Our target is the ECF RNA polymerase sigma-E factor from Clostridia: MDRDFTLLYQKYKQPIFSYIYYLSKNNTEAEEICQDVFLKVYLNIDKFEGRSSLKTWIYRIAKNTFLEYKRKAKKEVLVEEIALLENPLIDETSNPENCLLNNEAHQQIKETLMKISEKHRMFIVLRDIQNLSYQEISEITDLKLNTVKVNIYRARNEFEKIYKGLEGS

Our starting design is a minibinder of 83 residues: GLLEDAAAVLTLVEEHIDSPQSPTDEQVAEAGRRFRSGADRAAADPGLQGLAILLDEVAIAFFADDYPRARRLIAEARRRFLN

The site on the target is mostly helical and rich in basic residues, with R127, K149, R154, R156 and K164 alongside the acidic E160. Y134, V150 and Y153 offer surfaces for packing, while S133, N146 and N157 add polar groups. Every residue we meet numbered above 100 is the target's, and the rest are the binder's.

All structures here are predictions, and every binding outcome is computed from them, not measured. We compare each mutant with the template, the best design up to that point.

## Mutant 1: V28L

We begin in helix 2 with V28L, and computed binding goes up sharply. The starting design cannot be placed on the target with confidence, whereas this mutant settles with L28 against the target's Y134 and K149. Leucine reaches farther than valine and favors a helix more, and either property may help. This becomes our template.

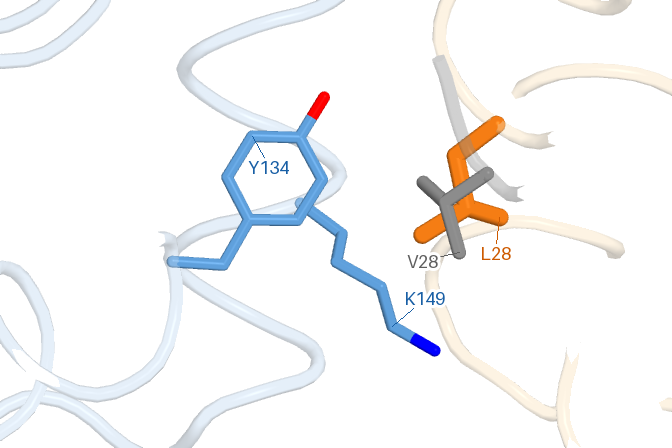
V28L beside Y134 and K149, with the old side chain in gray, the new one in orange and target residues in blue. Here and below, any dashes link polar atoms that lie close in one sampled model; only those that persist from model to model count as bonds in the text.

## Mutant 2: L28Y

At the same position, L28Y ranks lower. Tyrosine still lies against Y134 and K149, and it even adds a hydrogen bond to K149. The likely reading is that its larger, rigid ring fits less well than leucine, at a cost the new bond does not cover. We keep L28.

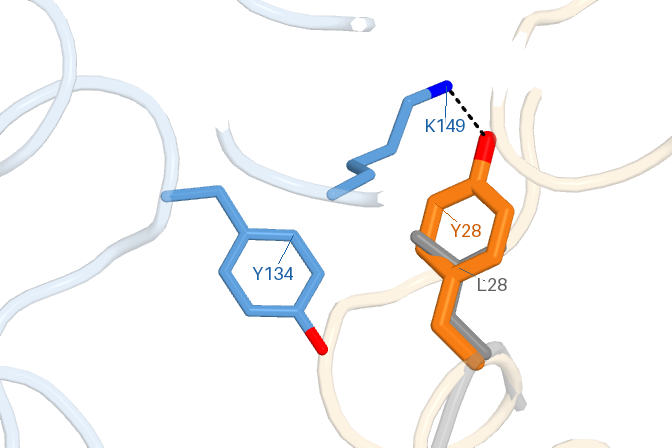
L28Y with the target's Y134 and K149.

## Mutant 3: R36Y

With R36Y, farther along helix 2, computed binding goes down steeply. The template's arginine rests against R156, N157 and E160 and forms a salt bridge with E160. Tyrosine cannot supply that positive charge, which may be why the mutant has no reliable placement on the target. R36 stays.

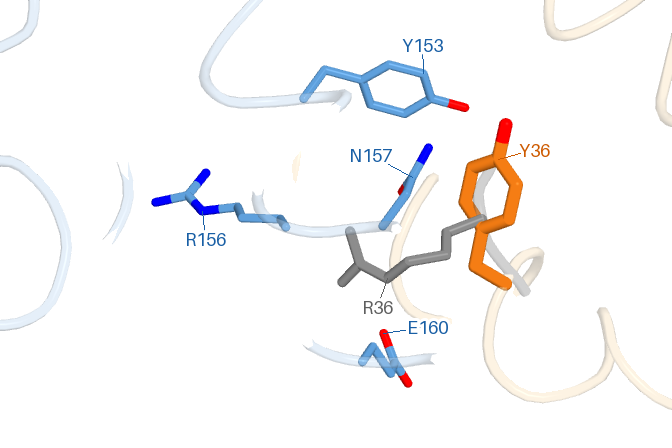
R36Y laid onto the template's pose, near the target's Y153, R156, N157 and E160.

## Mutant 4: A29L

Next is A29L, also in helix 2, which ranks lower than the template. Alanine only grazes Y134 and R156, while leucine presses against R156. We gain contact, but a nonpolar side chain is probably a poor partner for this charged patch.

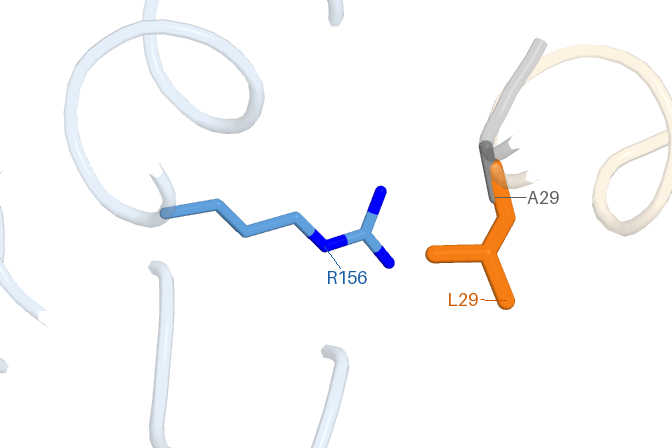
A29L next to the target's R156.

## Mutant 5: A31V

When we make A31V, computed binding goes up. Neither residue at this helix 2 position keeps a steady contact with the target, so the contacts do not explain the gain. An effect on the binder's own packing is possible. The template now carries L28 and V31.

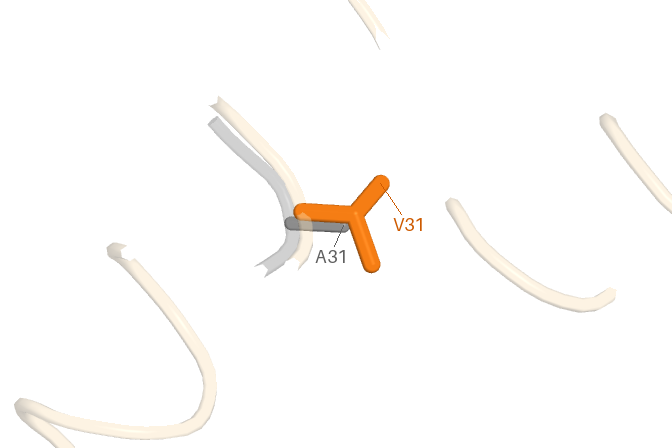
A31V, with no target residue near enough to be drawn.

## Mutant 6: A64G

Over in helix 3, A64G leaves computed binding about where it was. Both residues hydrogen-bond to the target's N146 through their backbone, which presumably makes the methyl group dispensable. The template keeps alanine.

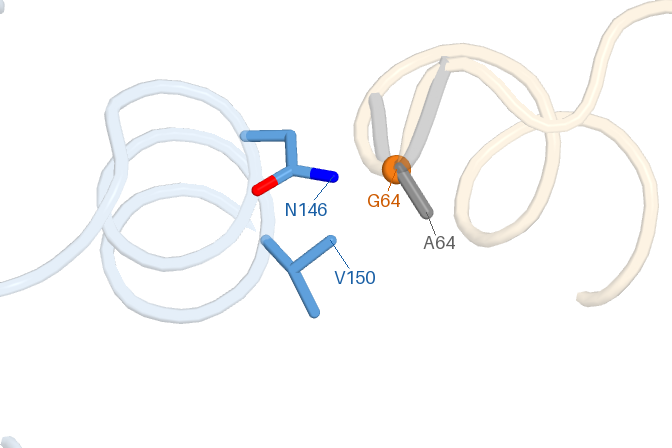
A64G with the target's N146 and V150.

## Mutant 7: D65G

In the adjoining loop, D65G sends computed binding down. Aspartate sits against N146 and forms a salt bridge with K149. Glycine loses the bridge and hardly reaches N146, and the backbone hydrogen bond from A64 disappears too. So D65, which we retain, seems both to pair a charge and to hold its neighbor in place.

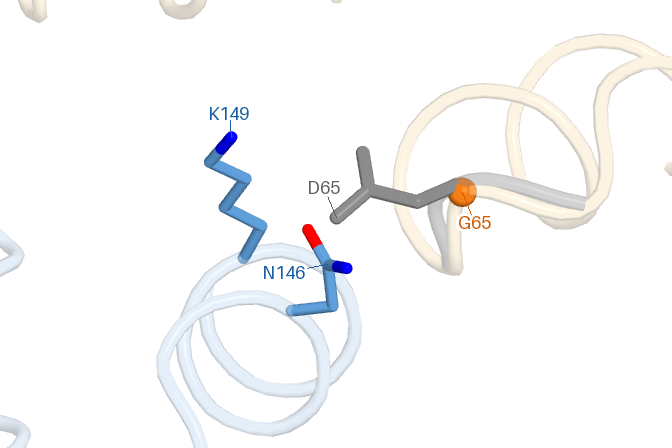
D65G near the target's N146 and K149.

## Mutant 8: A29D

Back at position 29, A29D ranks higher. Where alanine made only glancing contact, aspartate forms salt bridges with R127 and R156, lies against R156 and hydrogen-bonds to Y134. Elsewhere, the binder's D56 gains a hydrogen bond to N157. Recall that leucine also reached R156 and ranked lower, which suggests that matching the charge matters more than filling the space. D29 joins L28 and V31 in the template.

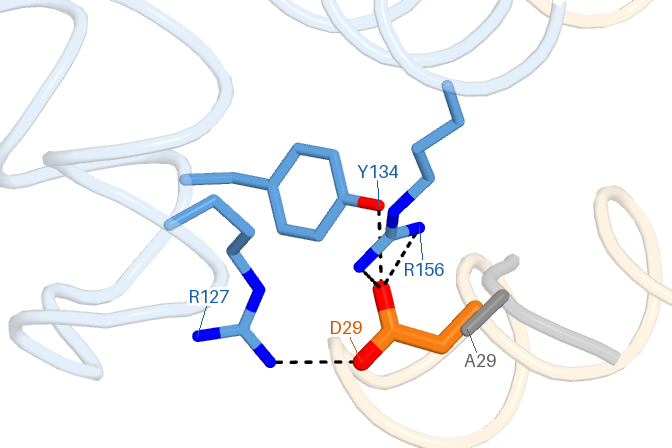
A29D among the target's R127, Y134 and R156.

## Mutant 9: A64N

A64N ranks about level with this new template. Asparagine keeps the backbone bond to N146, adds another hydrogen bond to it and touches V150. The added contacts bring no clear benefit, and we stay with A64.

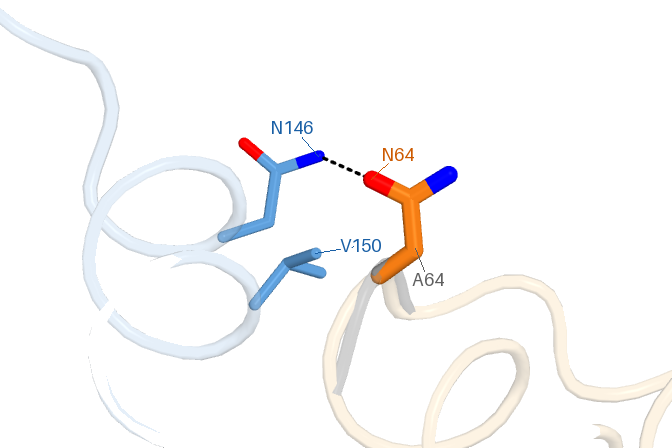
A64N beside the target's N146 and V150.

## Mutant 10: D40G

Computed binding hardly moves with D40G in helix 2. Aspartate forms a salt bridge with K164 but also sits near the like-charged E160. Glycine gives up both, so the lost attraction and repulsion may cancel. Meanwhile, R36 shifts its packing from E160 to Y153 and comes near the positive R156, and D56 loses its bond to N157. The template is unchanged.

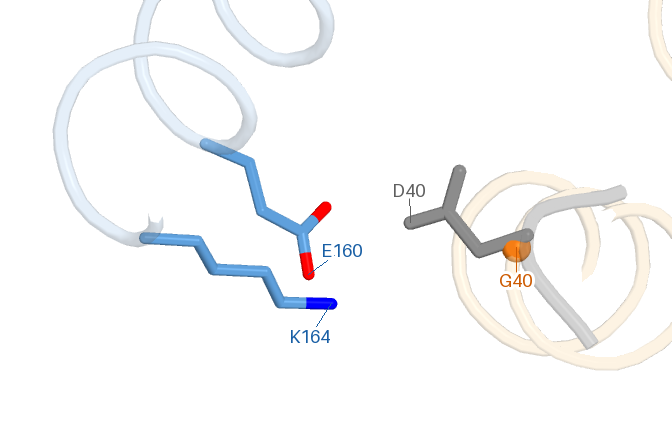
D40G with the target's E160 and K164.

## Mutant 11: F63S

F63S, in helix 3, makes little difference to the ranking. Phenylalanine spans K149, V150 and Y153, while the much smaller serine reaches only K149 and V150. The ring's contact with Y153 appears dispensable, though F63 remains in the template.

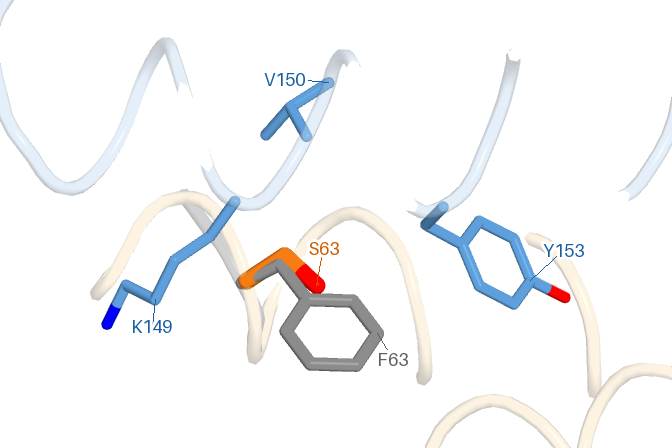
F63S facing the target's K149, V150 and Y153.

## Mutant 12: F35L

With F35L in helix 2, computed binding holds roughly steady. Phenylalanine rests on Y153, which leucine only brushes, and the binder's I60 picks up contact with R154. That may compensate, or the original contact may be worth little. We do not carry the mutation forward.

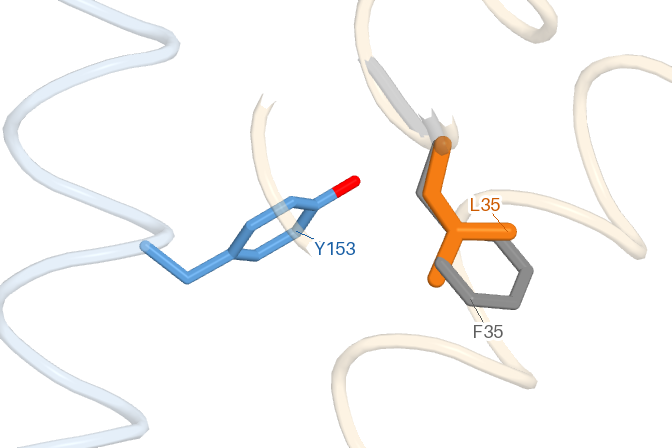
F35L beside the target's Y153.

## Mutant 13: F63Y

F63Y ranks about the same as the template. Tyrosine covers K149, V150 and Y153 just as phenylalanine does, while the bond from D56 to N157 drops out. Taken with the serine result, this suggests a tolerant position, and we leave it as F63.

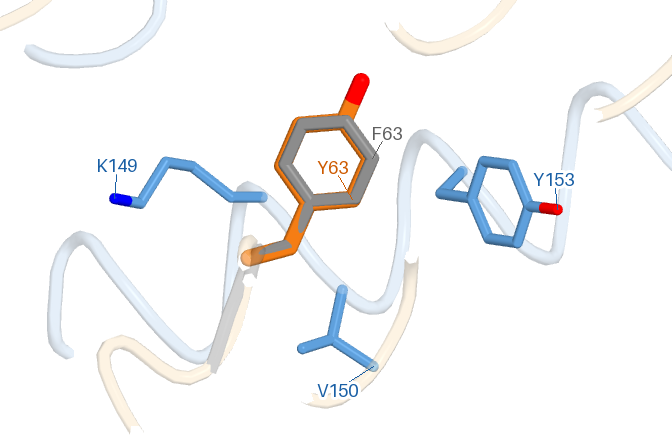
F63Y with the target's K149, V150 and Y153.

## Mutant 14: I60M

In helix 3, I60M brings no real change in computed binding. Isoleucine contacts Y153, and the longer, flexible methionine extends to V150 and R154 as well. The cost of ordering that flexible chain may offset its wider reach. I60 stays.

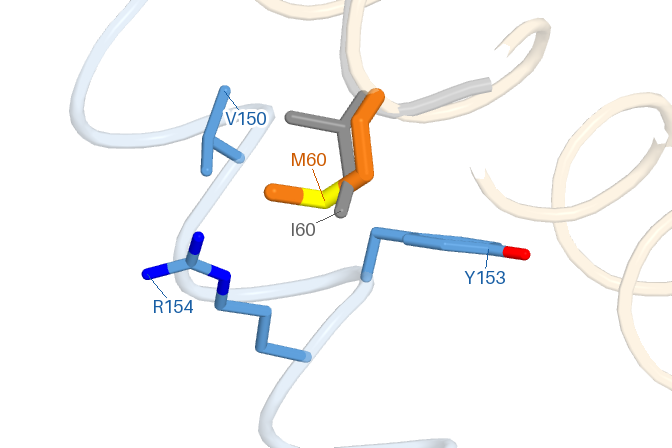
I60M near the target's V150, Y153 and R154.

## Mutant 15: D29Y

Computed binding goes down with D29Y. Tyrosine still leans on R156, but the salt bridges to R127 and R156 and the hydrogen bond to Y134 are gone. Elsewhere, R36 gains a hydrogen bond to N157, D56 loses its own, and D40 loses its bridge to K164. As with leucine, bulk seems a poor substitute for negative charge, so we keep D29.

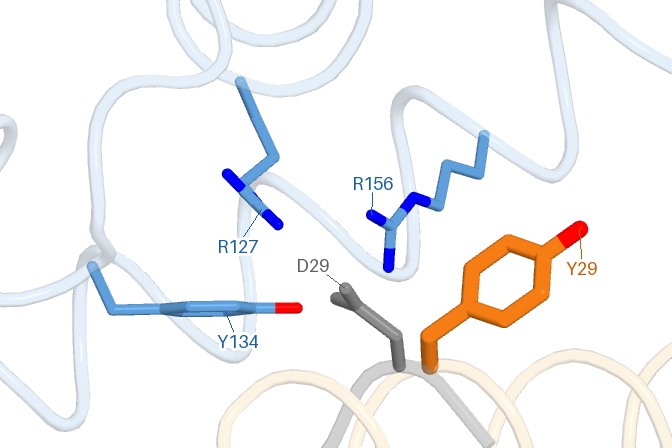
D29Y among the target's R127, Y134 and R156.

## Mutant 16: F35Y

F35Y ranks roughly even with the template and is not adopted. Tyrosine only skims Y153, where phenylalanine packed against it, and D56 again loses its bond to N157. Neither contact appears to be decisive.

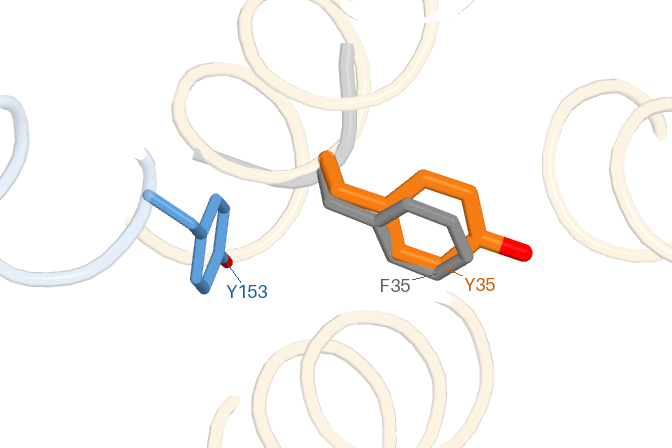
F35Y next to the target's Y153.

## What this target wants

The best design overall carries V28L, A29D and A31V: GLLEDAAAVLTLVEEHIDSPQSPTDEQLDEVGRRFRSGADRAAADPGLQGLAILLDEVAIAFFADDYPRARRLIAEARRRFLN

It ranks far higher than the start and has a confidently predicted interface, built from helices 2 and 3 and the adjoining loop.

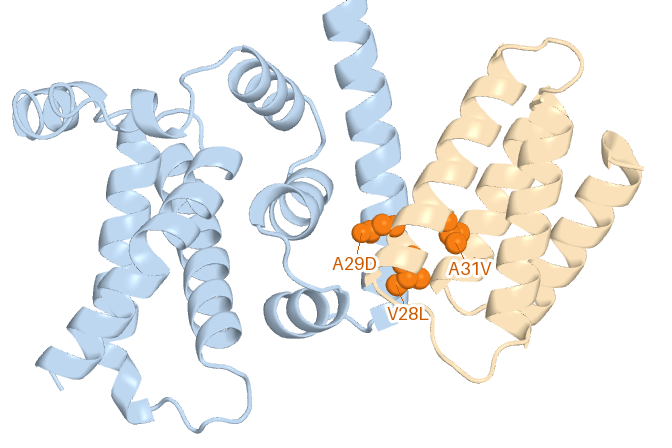
The final complex, with the target in pale blue, the binder in pale orange and side chains that differ from the start as orange spheres.

The predictions favor a medium-sized nonpolar side chain, leucine, at binder position 28, against the target's Y134 and K149. They also favor well-placed complementary charges: aspartate at 29 for R127 and R156, arginine at 36 for E160, and aspartate at 65 for K149. Valine is preferred to alanine at 31, for reasons the contacts do not reveal.

Binder positions 35, 60 and 63, around the target's Y153, each tolerate the single mutations tried, as do 40 and 64. D25 meets the target's S133 and Y134, D56 bonds to Y153 and N157, and A59 rests on Y153, but no mutant changes those binder residues.

For predicted binding, the things to avoid are valine or tyrosine at 28, bulky uncharged residues at 29, and giving up the charged side chains at 36 and 65. Extra contacts alone do not reliably raise the ranking, so choose each side chain for the size and charge of the patch it faces.